# Mutating a nanobody against a Paenibacillaceae carbohydrate-binding domain-containing protein

Our target is a carbohydrate-binding domain-containing protein from Paenibacillaceae: MSTLQEIGIYTCEYVNDAESAWQRIASADLVDVVTGDAVREETKVKACWDDRALYVRFECVDTYAITQFTNRKDPLWEQDVVEMFIDEEGDCKRYMELVVSPNVVLCDLMIDHQDDSNPLSFKTDKEWEVQGFEQTIETEGERRIYTFKIPFSNFAKAPEAGTEWRINFFRIDEEPDGTRHYQAWSPTGAVNYHIADRFGRLAFRKA

Our starting binder is a nanobody, numbered sequentially along its chain: DVQLVESGGGLVQPGGSLRLSCAASESDDFVDYMAWYRQGPGEQRELVAVILYDSMIEYADSVKGRFTISRDNAKNMVYLLMSNLRPEDTAVYYCNRDYDTPWGQGTQVTVSS

Computed backbone of the complex, before any changes:
């Protein structure tokens, strides 16, 4: 049985312009969701913020990707994806799930798990939609770069310096033979991304 | 109203295998989870395995490595493949998917020599 890493903190720095700031933004590694070991195809994630939005970038080594889904809300997790799970209140009960495929398809859900020890209380709101979400995907050699904008109007309250959310970043990487690799910034100890008390901490900072 | 029908139970020897099936009476394109439970003689019903909408899975410790839950959304079916069965796996097995779905009759699994 592998030892899980301690819950990490990502310091999310305030920027004037995310596009010009990415080079200086610190990255975090994704690791195997179960073991926390290094993964075969590296994924790094960066985040920063301004007065209007959270910005997230995934930088993925990605030599092979399968994407057959083309419609919003399709079950993208059955193939290659990156994912963001965002718990604004940090209560481990309600969080948004944003799943994006390499061909720029979005599946957005709100998860409500009123009693996180009881699967009968697990609910998904597939009718919820993120507003003003922007996504771009670029290929640079063997790397795929996902860049996202998530407006704060999607949350109960825009963050201030010192605000802390719970968040996790995930990737599903599928080999040509169908073998699937599950990556997480904060490993959960199982192939289950919905272990919300394992989400990491996103700390909003403004110098 | 969704009705769940379990099948595939039977009598097997220790070390044997069975595949249980759970069929729903109605199609539902968006199901939050499907789960298998079991109830042994004189015991409370206990969770065995759960598969979430995104195919994320959790097992009870007592069955990890021996049981496999899977789902076929096109057929509206959920399965439990049970391997290396032990006498303590003897129980009536039920599937369920939320608080609002009535329990079915279950399917009996008996493991004895």
């Amino acid at each position: 049985m592998s030892t899980l890493q301690e819950i990490g903190i990502y310091t999310c720095e305030y920027v004037n312009d995310a596009e010009s700031a990415w080079q200086r933004i610190a990255s975090a590694d994704l690791v195997d969701v179960v073991t926390g070991d290094a993964v075969r195809e590296e994924t790094k994630v960066k985040a920063c913020w301004d007065d209007r939005a959270l910005y997230v970038r995934f930088e993925c080594v990605d030599t092979y990707a399968i994407t057959q889904f083309t419609n919003r809300k399709d079950p993208l997790w059955e193939q290659d994806v990156v994912e963001m799970f965002i718990d604004e209140e940090g209560d481990c009960k309600r969080y948004m799930e944003l799943v994006v495929s390499p061909n720029v398809v979005l599946c957005d859900l709100m998860i409500d798990h009123q009693d996180d020890s009881n699967p009968l209380s697990f609910k998904t709101d597939k009718e919820w939609e993120v507003q003003g979400f922007e996504q771009t995907i670029e290929t640079e050699g063997e790397r795929r770069i996902y860049t996202f904008k998530i407006p704060f109007s999607n949350f109960a309250k825009a963050p201030e310096a010192g605000t802390e959310w719970r968040i996790n970043f995930f990737r599903i990487d599928e080999e040509p033979d169908g073998t699937r690799h599950y990556q997480a910034w904060s490993p959960t100890g199982a192939v289950n991304y919905h272990i919300a008390d394992r989400f990491g901490r996103l700390a909003f900072r403004k110098a | 109203d969704v009705q769940l029908v379990e099948s595939g139970g039977g009598l097997v020897q220790p070390g044997g295998s069975l595949r249980l099936s759970c069929a729903a009476s109605e199609s539902d394109d968006f199901v939050d989870y499907m789960a298998w439970y079991r109830q042994g003689p004189g015991e409370q019903r206990e969770l065995v395995a759960v598969i979430l909408y995104d195919s994320m899975i959790e097992y009870a410790d007592s069955v990890k490595g021996r049981f496999t839950i899977s789902r076929d959304n096109a057929k509206n079916m959920v399965y439990l493949l049970m391997s290396n069965l032990r006498p303590e796996d003897t129980a009536v097995y039920y599937c369920n998917r939320d608080y609002d779905t009535p329990w079915g009759q279950g399917t009996q699994v008996t493991v004895s020599s």

Every structure and binding effect here is computed, and none is measured.

## Step 1: F30M + Y53F + D54E

With F30M + Y53F + D54E, we likely have a far poorer binder than the starting design, our first incumbent. The variant has no reliable pose, so we look at what it gives up. In CDR1, F30 rests on target T124 and K126. In CDR2, Y53 hydrogen-bonds to target E97 and H194, and D54 also bonds to H194. Losing the tyrosine hydroxyl may hurt, but we cannot separate the mutations.

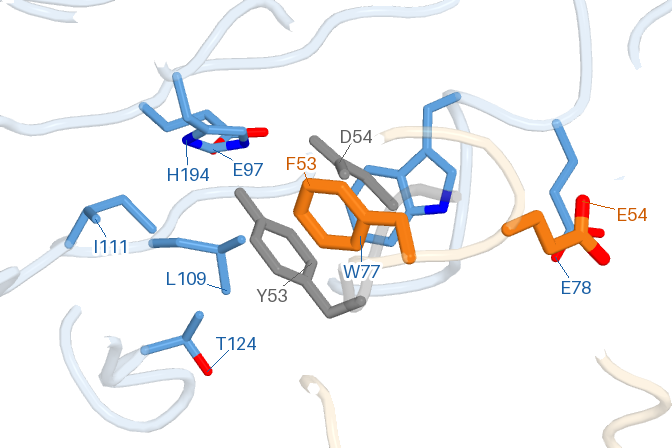
Y53F + D54E laid onto the earlier pose near target W77, E97 and H194, with old side chains gray, new ones orange and target residues blue. Here and below, any dashes link polar atoms that lie close in one sampled model; some don't hold up in repeat predictions, and the text doesn't count them.

## Step 2: F30P + D54N + Y99P

Carrying F30P + D54N + Y99P, the binder is predicted to attach far less firmly. The incumbent's Y99, in CDR3, hydrogen-bonds to target N118 and lies against L120 and S121. The prolines remove aromatic rings and constrain the loops, while N54 drops a charge. Without a trustworthy pose, each remains a suspect.

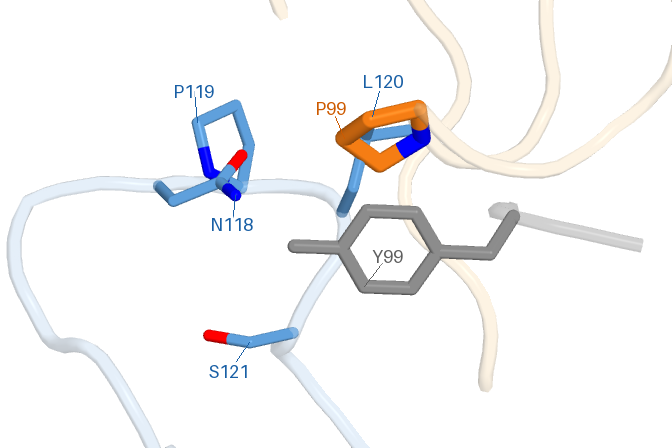
Y99P laid onto the earlier pose beside target N118, L120 and S121.

## Step 3: M56V + Y99V

M56V + Y99V may render the binder far less potent at binding than the incumbent. M56, in CDR2, stretches across target Y182, V191, N192 and Y193. Valine may be too short to replace it or Y99, though the variant cannot be placed well enough to tell.

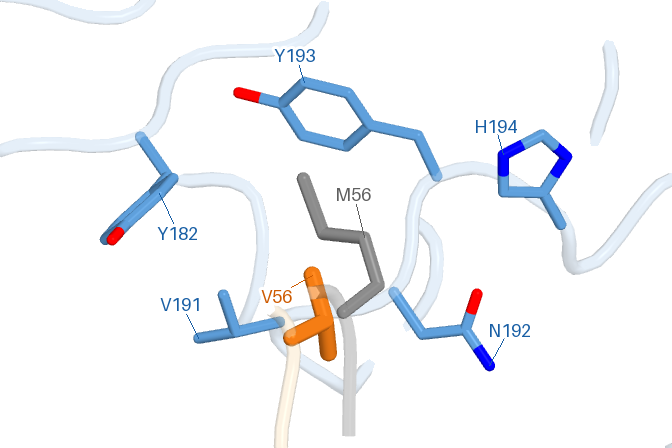
M56V with target Y182, V191, N192 and Y193.

## Step 4: F30W

F30W, placed in the incumbent, shifts predicted binding favorably. The tryptophan still touches target T124 and K126, now reaches W77 and L109, and hydrogen-bonds to T124. Its larger ring and hydrogen-bond donor apparently outweigh a contact lost between binder Y99 and target L120. We carry F30W forward.

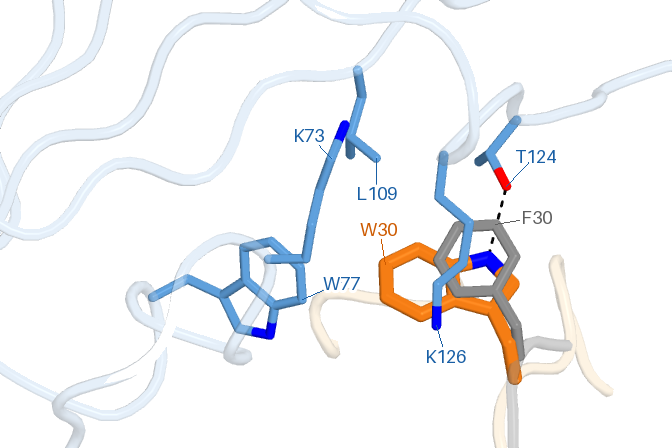
F30W with target W77, L109, T124 and K126.

## Step 5: L52Y + Y53V + I57M

With L52Y + Y53V + I57M, all in CDR2, we likely have a better binder than the incumbent. Y52 keeps leucine's contacts with target F122 and H194 and adds P119. Where I57 only grazes target V191, M57 settles against it with a hydrogen bond between backbones. V53, however, trades tyrosine's extensive contacts for a backbone hydrogen bond to target W77, so the gain may conceal a cost. We keep all three.

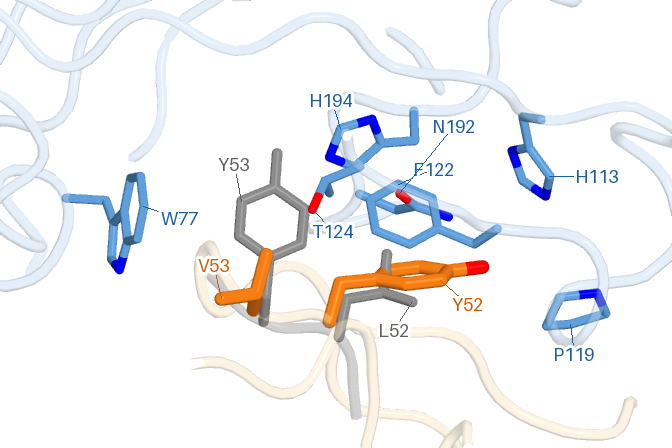
L52Y + Y53V with target W77, P119, F122 and H194.

## Step 6: Y33F + D54I + M56N

Carrying Y33F + D54I + M56N, the binder is expected to attach much less firmly. F33, in CDR1, touches target P119 as well as L120. But I54 loses the hydrogen bond to target H194, and N56 meets only V191 in place of methionine's broad patch. The pose shifts, and binder W30 and D32 lose hydrogen bonds to target T124. The incumbent stays.

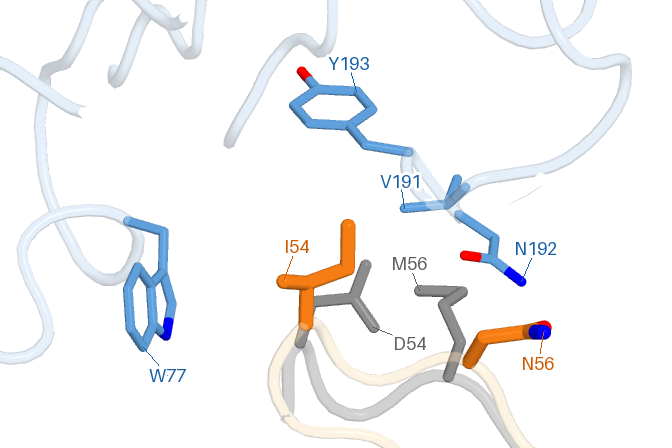
D54I + M56N near target W77, V191 and Y193, with the old binder laid onto the new pose.

## Step 7: Y33W + Y52R

Y33W + Y52R may make the binder less potent at binding than the incumbent. W33 gains a hydrogen bond to the backbone of target L120, but R52 lets go of target P119, and binder E58 loses its bond to target N192. Perhaps a flexible, charged side chain suits this largely nonpolar patch less than a ring does.

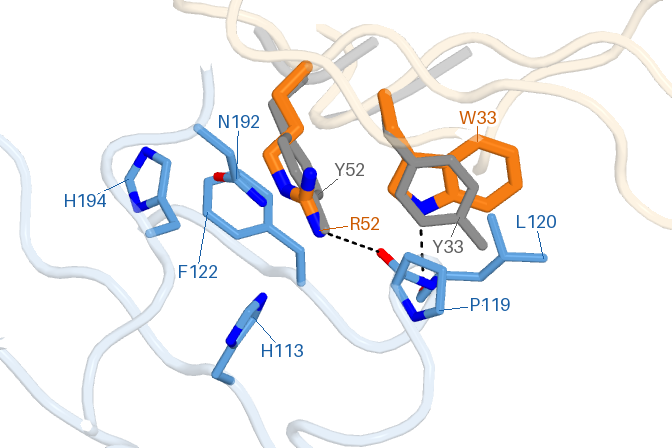
Y33W + Y52R with target P119, L120, F122 and H194.

## Step 8: Y52F + E58K

Y52F + E58K, placed in the incumbent, leaves predicted binding about where it was. F52 holds target F122 and H194 but loses P119. In CDR2, K58 exchanges contacts with target P119 and N192 for a salt bridge to D116 and a hydrogen bond to its backbone. Gains and losses may cancel, and we keep neither mutation.

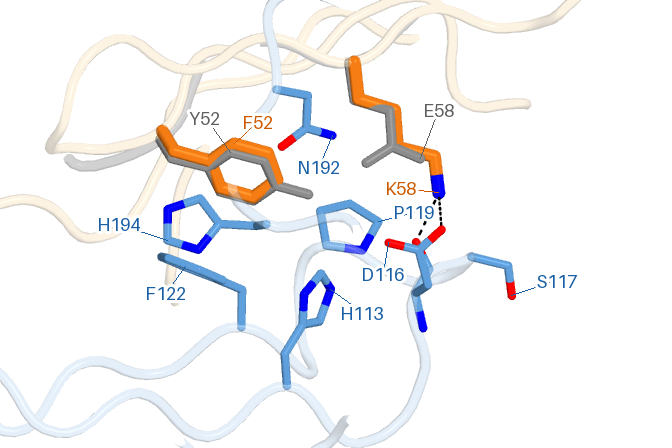
Y52F + E58K with target D116, P119, F122 and N192.

## Step 9: D32E

With D32E alone, we likely have a far poorer binder. D32, in CDR1, lies along target F122, K123 and T124, hydrogen-bonding to both the side chain and backbone of T124. Glutamate retains only K123, now as a salt bridge. The charge is unchanged, which suggests that aspartate's shorter reach is what matters.

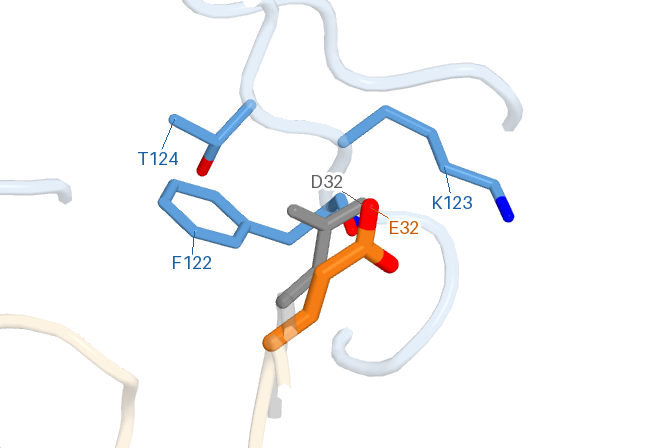
D32E with target F122, K123 and T124.

## Step 10: Y52R + S55P

Carrying Y52R + S55P, the binder is predicted to attach far less firmly. We lose the ring that meets target P119, F122 and H194. S55 hardly brushes target W77, so any harm from proline may come through the shape of CDR2. No dependable pose emerges to test that idea.

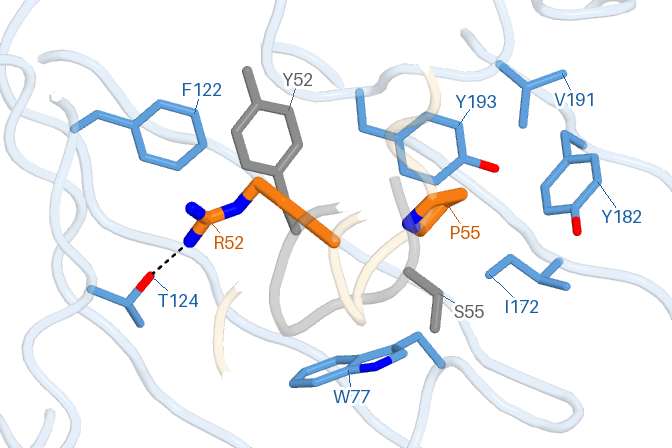
Y52R + S55P with target W77, F122 and Y193.

## Step 11: Y52P + V53A + D54T

Y52P + V53A + D54T may leave the binder far less potent at binding. This removes both the ring and the carboxylate that engage target H194, and shrinks the residue between them. The pose is too uncertain to show which loss counts.

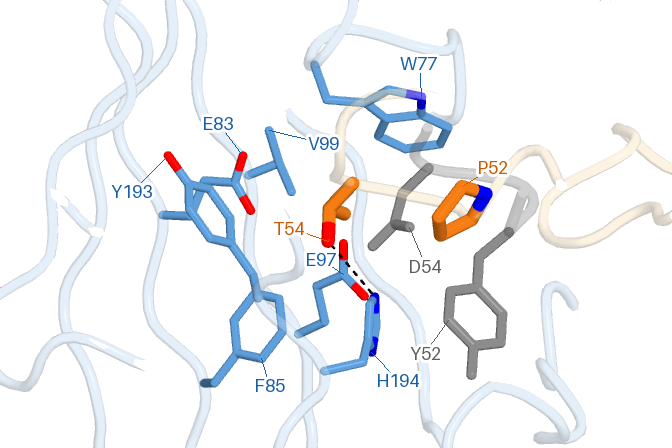
Y52P + D54T with target W77, E97 and H194.

## Step 12: Y33L + V53Y

Y33L + V53Y, placed in the incumbent, shifts modelled binding favorably. Position 33 moves from target L120 to P119 and F122. The restored Y53 nestles among target W77, L109, I111, F122, T124 and H194, hydrogen-bonding to E97 and H194. Refilling that pocket plausibly helps, though this step cannot divide the credit. Both mutations join the incumbent.

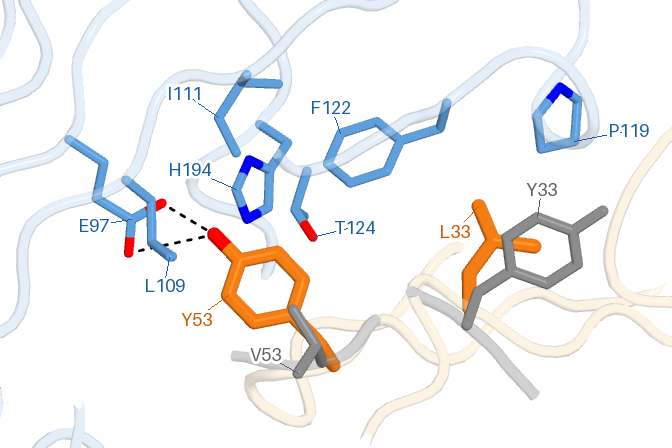
Y33L + V53Y with target E97, L109, P119, F122 and H194.

## Step 13: L33S + Y52W

With L33S + Y52W, we likely have a poorer binder than the incumbent. S33 swaps leucine's packing against target P119 and F122 for a hydrogen bond to the P119 backbone. W52 keeps tyrosine's contacts and adds P119, which may not repay the nonpolar surface lost at position 33.

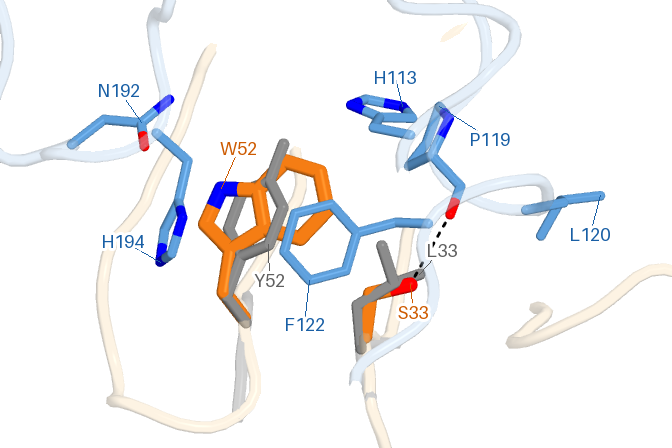
L33S + Y52W with target P119, F122 and H194.

## Step 14: D32E + D98W

Carrying D32E + D98W, the binder is expected to attach much less firmly. E32 keeps the hydrogen bond to the backbone of target T124 but loses the one to its side chain. In CDR3, W98 leans on target K123, which D98 scarcely reaches, while binder Y99 loses target N118. Step 9 makes D32E the natural suspect.

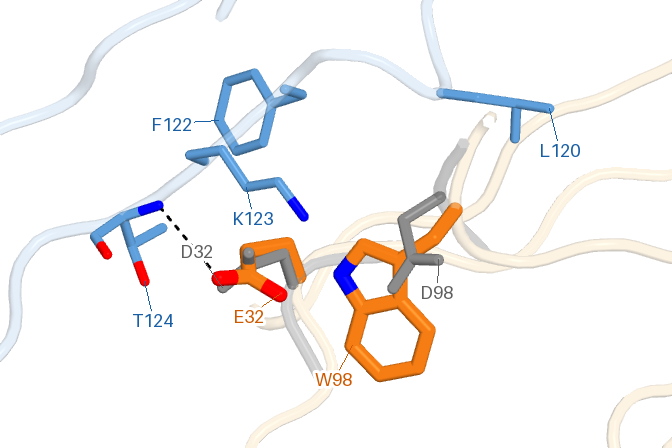
D32E + D98W with target L120, K123 and T124.

## Step 15: Y53I

Y53I may render the binder less potent at binding than the incumbent. Isoleucine touches only target W77, and the hydrogen bonds to E97 and H194 disappear. Binder W30 also loses packing against target W77 and T124. Here position 53 is isolated, and hydrophobicity alone appears not to replace tyrosine's reach and hydroxyl.

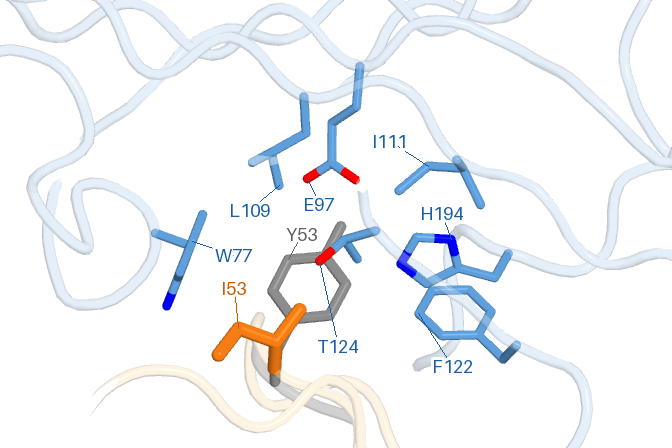
Y53I with target W77, E97, T124 and H194.

## F30W + Y33L + L52Y + I57M together

Our overall best comes from step 12 and is predicted, with a confidently modelled interface, to bind far better than the start: DVQLVESGGGLVQPGGSLRLSCAASESDDWVDLMAWYRQGPGEQRELVAVIYYDSMMEYADSVKGRFTISRDNAKNMVYLLMSNLRPEDTAVYYCNRDYDTPWGQGTQVTVSS

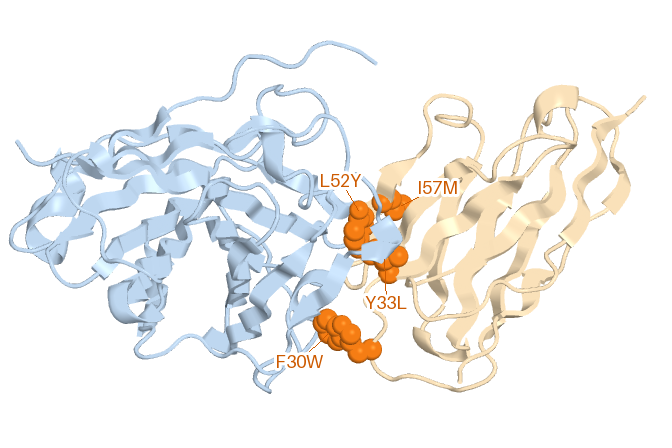
The final complex, target pale blue and binder pale orange, with side chains that differ from the start as orange spheres.

So what does this target want? In CDR1, the predictions favor tryptophan at 30, reaching target W77 and L109, and aspartate at 32, bonding to target T124. In CDR2, they favor tyrosine at 53, with its ring in the pocket and hydrogen bonds to target E97 and H194. Single mutations support each of these.

The rest we infer from combinations. The predictions lean toward leucine at 33 and an aromatic ring at 52 against target F122, aspartate at 54 by target H194, methionines at 56 and 57 around target V191, and tyrosine at 99 by target N118.

They argue against lengthening binder D32, even for a salt bridge, and against replacing Y53 with isoleucine. They also disfavor every tested combination that puts proline in a binding loop, puts arginine at 52, replaces D54 or shortens M56.